Substitutions in a minibinder against a DUF3887 domain-containing protein

Target, from an unclassified Rhodanobacter (possibly one domain of the protein): MSSKLLDDLDHGQYAAAGADFDTKMKVLTPERLQSFWEKLPERWGALGARDNARLVQKDGNDIVVTPLHFGDKVANAVVVCTPAGQISGFHVFLQP

Starting binder, 63 residues: LSPETREVVDFYVYIQRALAKAGGKLTPEVRRKIRRGLRRMSPRAREIFLEGEEFSPEPPLPL

This is the structural model for those sequences.
Amino acid sequence: MSSKLLDDLDHGQYAAAGADFDTKMKVLTPERLQSFWEKLPERWGALGARDNARLVQKDGNDIVVTPLHFGDKVANAVVVCTPAGQISGFHVFLQP
Amino acid sequence: LSPETREVVDFYVYIQRALAKAGGKLTPEVRRKIRRGLRRMSPRAREIFLEGEEFSPEPPLPL
């Protein structure tokens, strides 16, 4: 689920990327997702490698943490997946 | 995961749960929970969270 989201974003498939969003996130348009995704390399550097994801389970959700390399910086992409197979959260923050 | 990263992830999950209970809206109660949580986080975790990018219906979140 999380790797599909990231793959779709990497390939410019913003509508497909949002296919599994939960109800509250579906109000977020592909255009907003595109703007969000394109801001990251502007802020942190050209997107490069993706490291292996880590799975954390909390409160019945699967939380997938994927390190992404933006130039010299590394950021954690955090995707929250519900038991129903929907994405309920998406957050990206720099590793210290 | 580093201790700081775990703090940020745990807080993000807490906020998403609070937003879900409020129908996805930044109510005054949800805003208070966010401010209280940020005040209780370690300074480094708080900095990491505040410098992050959140894809949500009502960004950015104020202190």

The binder's helix 1 initially lay across target strands bearing Ile63, His91 and Phe93. Its helix 3 and the following loop reached the target's Pro96 and a helical region including Met25, Leu28, Phe36 and Arg43. All structures and outcomes here were computed, and experiments might show something different. Each variant was made from, and compared with, the best design so far, called the incumbent.

1. F49N ranked worse. The binder's Phe49, in helix 3, had rested against target His91. With asparagine there, no reliable binding arrangement emerged, so the value of the aromatic contact could only be inferred. The starting design stayed.

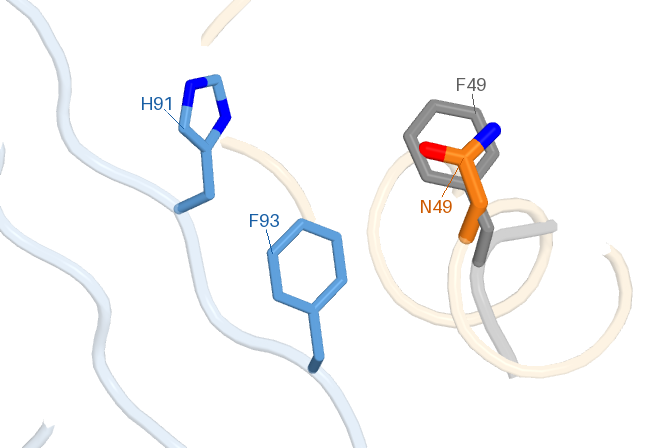
F49N near target His91 and Phe93, with the old side chain gray, the new one orange and target residues blue. Only one of the repeated predictions is pictured each time, with dashes for its possible hydrogen bonds; the text goes by what most predictions agree on, which may be fewer bonds.

2. V9I with F55H gave a better predicted binder and became the incumbent. In helix 1, Val9 had touched target Phe93, whereas the longer Ile9 met Val65 and Val78. In helix 3, Phe55 had sat among target residues including Met25, Leu28, Phe36 and Phe90, with a backbone hydrogen bond to Phe90; His55 lay against Arg43 instead. The binder shifted as a whole, and neither substitution could be credited alone.

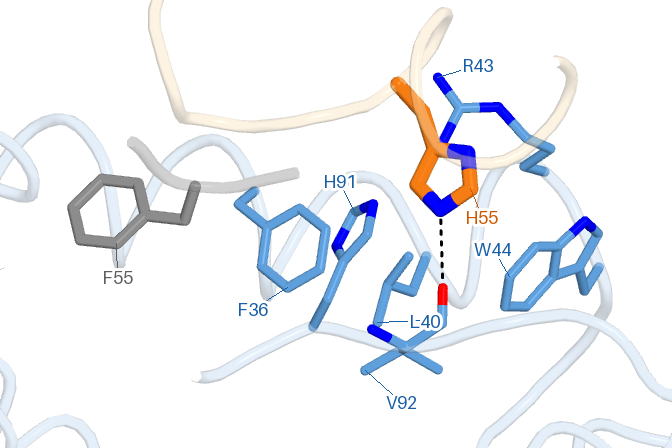
F55H, with the old binder superimposed on the new pose, near target Phe36, Arg43 and Trp44.

3. V13M left predicted binding essentially unchanged and was not kept. Val13 in helix 1 had contacted target Ile63, and methionine also reached Lys58 and Val80. Losses elsewhere, including binder Gln16 against target Lys24, may have offset the extra reach.

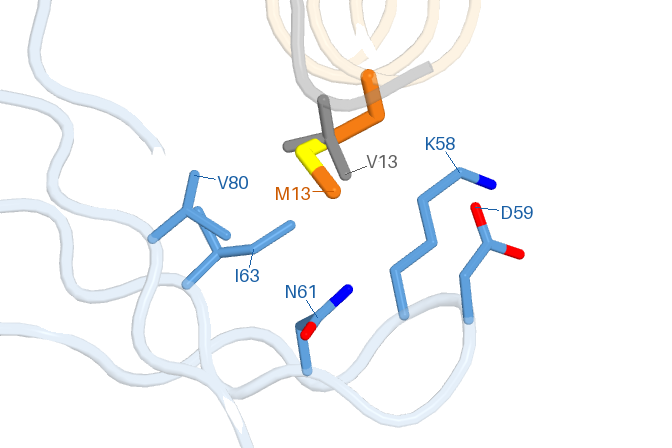
V13M beside target Lys58, Ile63 and Val80.

4. With E58L, the ranking scarcely moved, and the incumbent stayed. Glutamate and leucine at this binder loop position both touched target Leu28. Removing the charge beside a nonpolar residue found no new partner for the side chain and apparently achieved little.

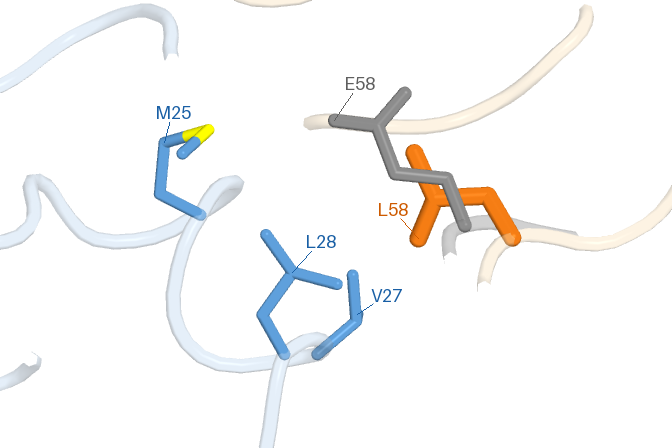
E58L near target Met25, Val27 and Leu28.

5. S2I with Y12I was disfavored by the calculation and dropped. Near the binder's N terminus, Ile2 settled against target Pro96, which serine had only grazed. In helix 1, Ile12 kept tyrosine's contacts with target His91 and Phe93 but lost Gly89 and Phe90, including a hydrogen bond to the Phe90 backbone. Those losses plausibly outweighed the gain, though the substitutions were not separated.

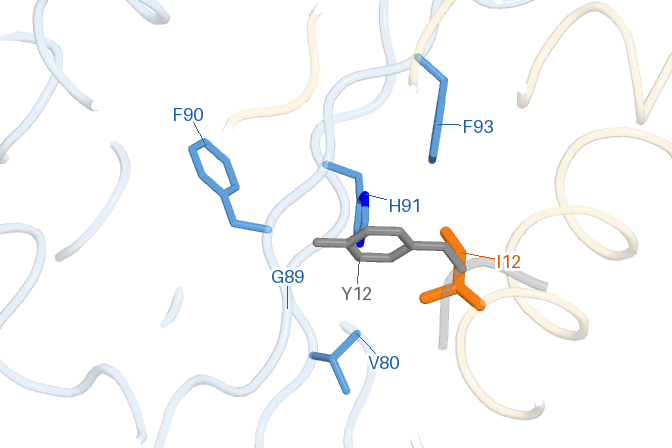
Y12I beside target Gly89, Phe90, His91 and Phe93.

6. P57L ranked level with the incumbent and was not adopted. The binder's loop residue Pro57 had lain against target Leu28 and Phe36, while leucine made no consistent contact. The contacts did not explain why this loss was tolerated.

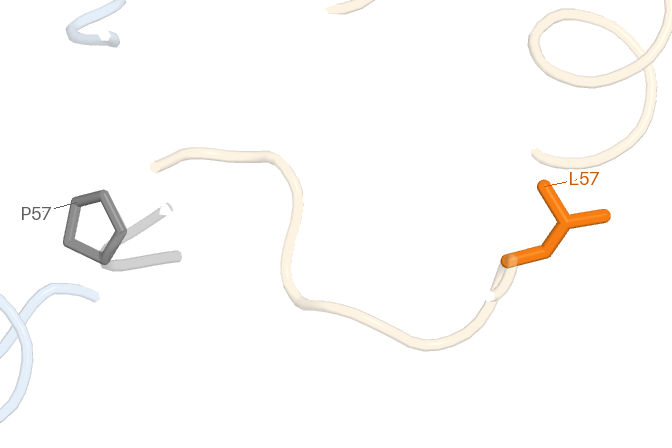
P57L, with the old binder superimposed on the new pose and no target residue near enough to draw.

7. I48V made no appreciable difference to predicted binding, so isoleucine stayed. In helix 3, the smaller valine still touched target Phe93 and Pro96, suggesting that either branched side chain could cover this patch.

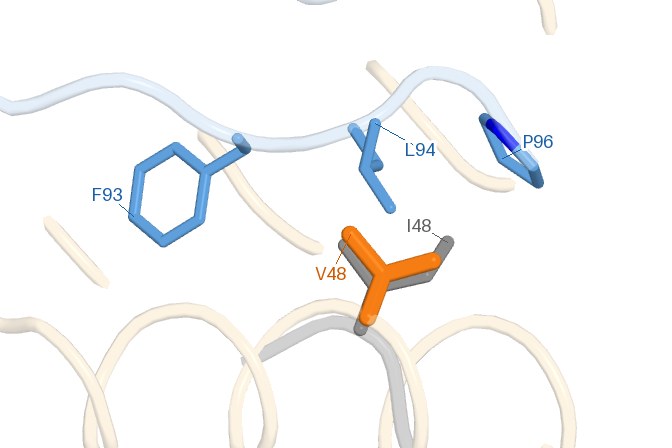
I48V beside target Phe93, Leu94 and Pro96.

8. E58Y improved predicted binding greatly and became the incumbent. Where the binder's glutamate had touched only target Leu28, tyrosine contacted Met25, Leu28, Phe90 and His91 and hydrogen-bonded to the Phe90 backbone. Binder Tyr12 gave up its own bond to that backbone, while Thr5 gained one to target Asn76. Since leucine had been neutral at position 58, the benefit probably came from a large ring with hydrogen-bonding capacity, beyond simple removal of charge.

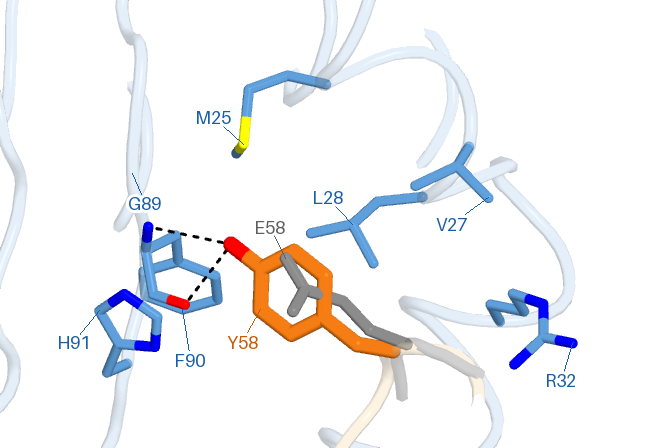
E58Y among target Met25, Leu28, Phe90 and His91.

9. Y12M with R44K was a much poorer predicted binder and was discarded. Met12 in helix 1 still met target His91 and Phe93, and Lys44 in helix 3 still met Pro96. Binder Thr5 lost its hydrogen bond to target Asn76. The unchanged partners left the size of the drop unexplained, although a flexible methionine may fit those rings less well than tyrosine.

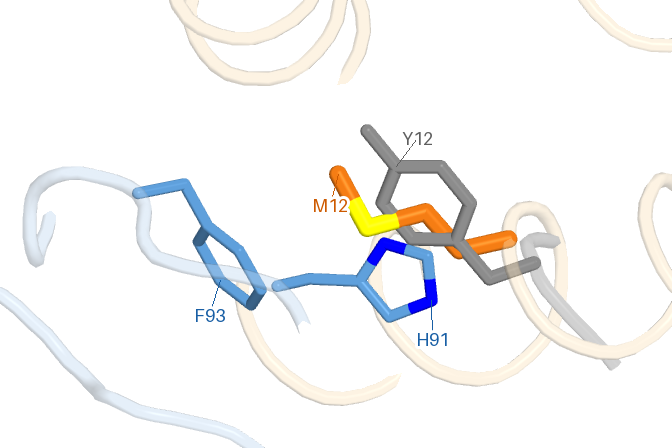
Y12M against target His91 and Phe93.

10. Q16L with H55D ranked far worse and was rejected. In helix 1, Leu16 exchanged glutamine's hydrogen bond to the target Ser88 backbone for contacts with Val80 and Gly89. Asp55, replacing histidine in helix 3, formed a salt bridge with target Arg43. These gains came with lost contacts between the binder's N-terminal end and target Pro96 and Asn76, suggesting that helix 1 was less well seated.

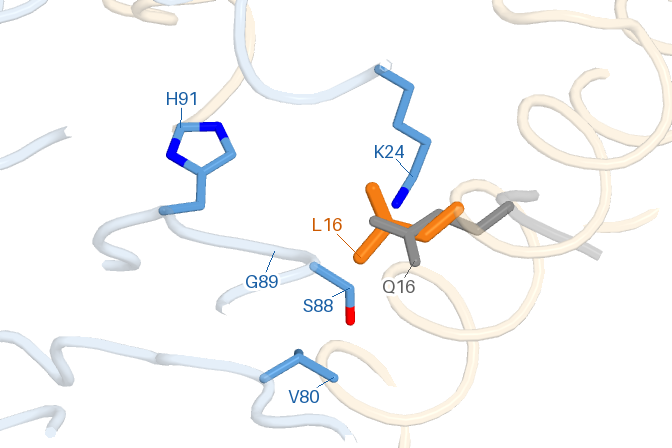
Q16L near target Val80, Ser88 and Gly89.

11. R44Q with I48F, both in helix 3, sharply reduced predicted binding and was not kept. Gln44 lost arginine's contact with target Pro96, while Phe48 kept Pro96 but lost Phe93. Binder Ser2 and Glu4 also left Pro96. The ring may have been too bulky where isoleucine and valine both fitted, but its effect was not isolated.

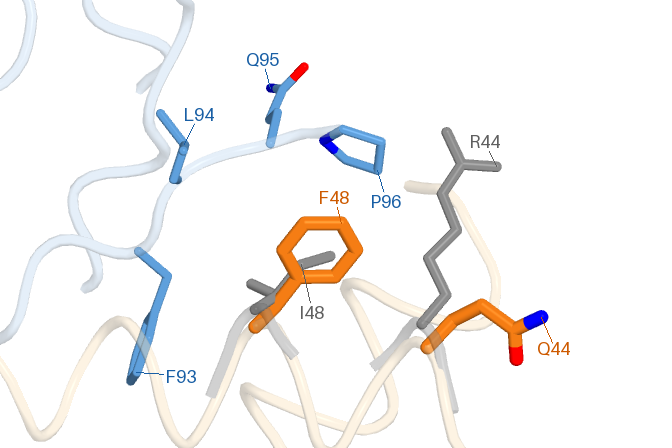
I48F and R44Q near target Phe93, Gln95 and Pro96.

12. V13M, now alongside Tyr58, was favored by the calculation and became the incumbent. In this background, the binder's Val13 touched only target Lys58. Methionine added Ile63, and binder Leu1 gained target Val56. Unlike in variant 3, no contacts were lost elsewhere, which may explain why the same longer side chain helped here.

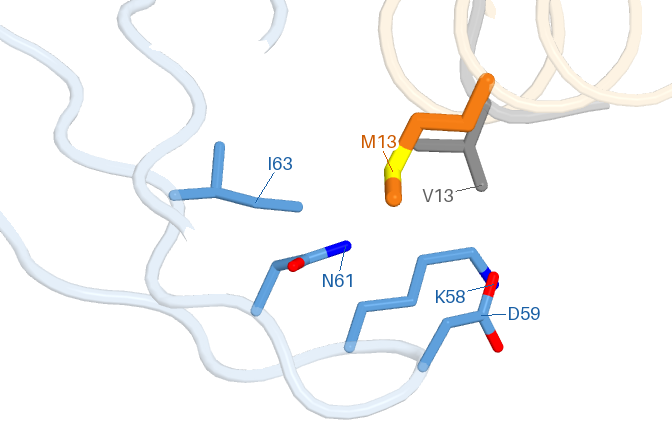
V13M beside target Lys58, Asp59 and Ile63.

13. For M13S with H55D, predicted binding was reduced, and the incumbent stood. The binder's small, polar Ser13 kept target Lys58 but lost Ile63. Asp55 replaced histidine's hydrogen bond to target Arg43 with a salt bridge and also touched Lys39. Lost nonpolar contact was a plausible cause, but aspartate, never tried alone, could also have contributed.

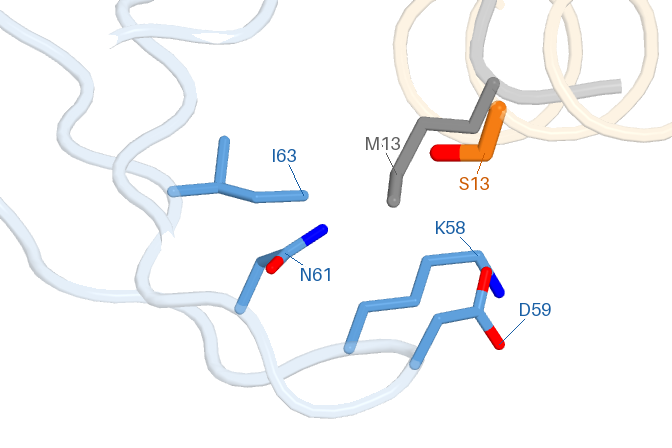
M13S near target Lys58 and Ile63.

14. P57Y was strongly disfavored by the calculation and set aside. The binder's Pro57 had contacted target Leu28 and Phe36, with a backbone hydrogen bond to Arg32; tyrosine met only His91. Leucine had been tolerated before Tyr58 was introduced, so the cause could have been tyrosine's bulk or a greater need for proline in the newer loop.

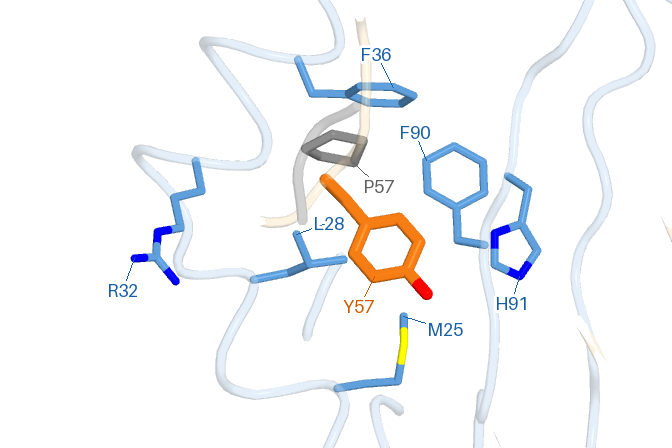
P57Y near target Leu28, Arg32, Phe36 and His91.

15. L1N with E4F made a far poorer predicted binder and was dropped. At the binder's N terminus, Asn1 traded leucine's contacts with target Val56 and Val65 for a hydrogen bond to Arg54. In helix 1, Phe4 touched target Pro96, as glutamate had. Losing a nonpolar anchor may have unsettled the helix, whose Thr5 and Met13 also lost contacts, though either substitution could have been responsible.

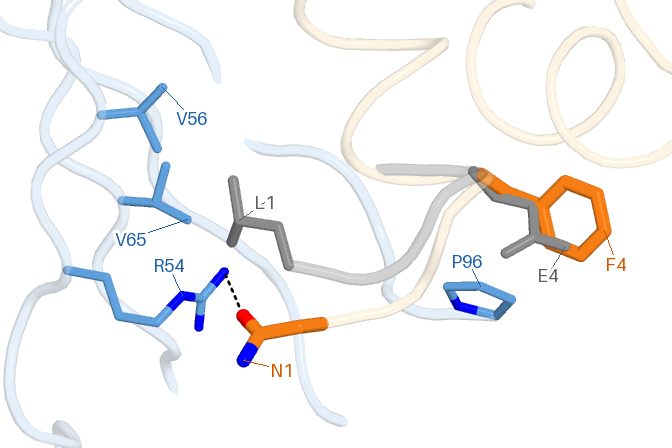
L1N and E4F near target Arg54, Val56, Val65 and Pro96.

16. P59Y ranked much worse and was not retained. The binder's loop residue Pro59 had rested on target Val27 and Arg32, but tyrosine found no stable partner. Binder Pro57 also lost its backbone hydrogen bond to Arg32, suggesting that the rigid proline had helped position the loop.

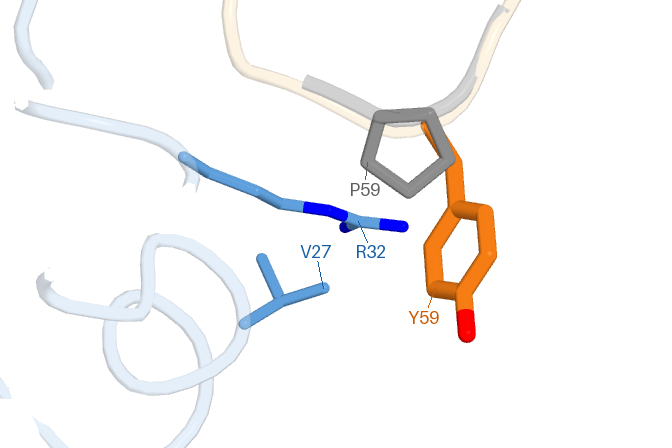
P59Y near target Val27 and Arg32.

The best design was variant 12, which carried V9I, V13M, F55H and E58Y. It ranked far better than the start, and its interface was predicted with confidence.

Its sequence: LSPETREVIDFYMYIQRALAKAGGKLTPEVRRKIRRGLRRMSPRAREIFLEGEEHSPYPPLPL

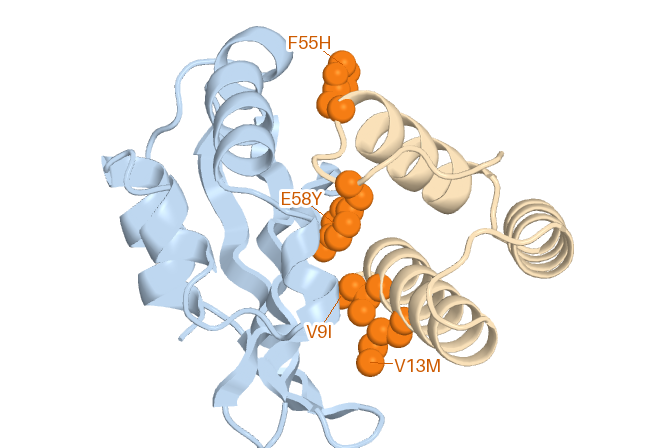
The whole final complex, with the target pale blue, the binder pale orange and side chains that differ from the start as orange spheres.

For this target, the predictions most clearly favored tyrosine at binder position 58, reaching target Met25, Leu28, Phe90 and His91 and bonding to the Phe90 backbone. With it in place, they favored a long nonpolar side chain at 13 against target Lys58 and Ile63. Ile9 on the target's strands and His55 beside its Arg43 were favored as a pair.

The preferred design also kept Leu1 on target Val56 and Val65, Tyr12 on His91 and Phe93, and a branched aliphatic residue at 48 on Phe93 and Pro96. Binder Asp10, Arg17 and Glu51 formed salt bridges with target Lys58, Asp59 and Arg43, respectively, but were never varied.

The predictions argued against tyrosine in place of either proline flanking binder Tyr58, and against asparagine at 49. Evidence against replacing Leu1 or Tyr12, enlarging residue 48 or placing aspartate at 55 came only from paired substitutions and was less certain. Overall, the calculation favored close nonpolar and aromatic packing, and an added salt bridge or hydrogen bond did not make up for losing it.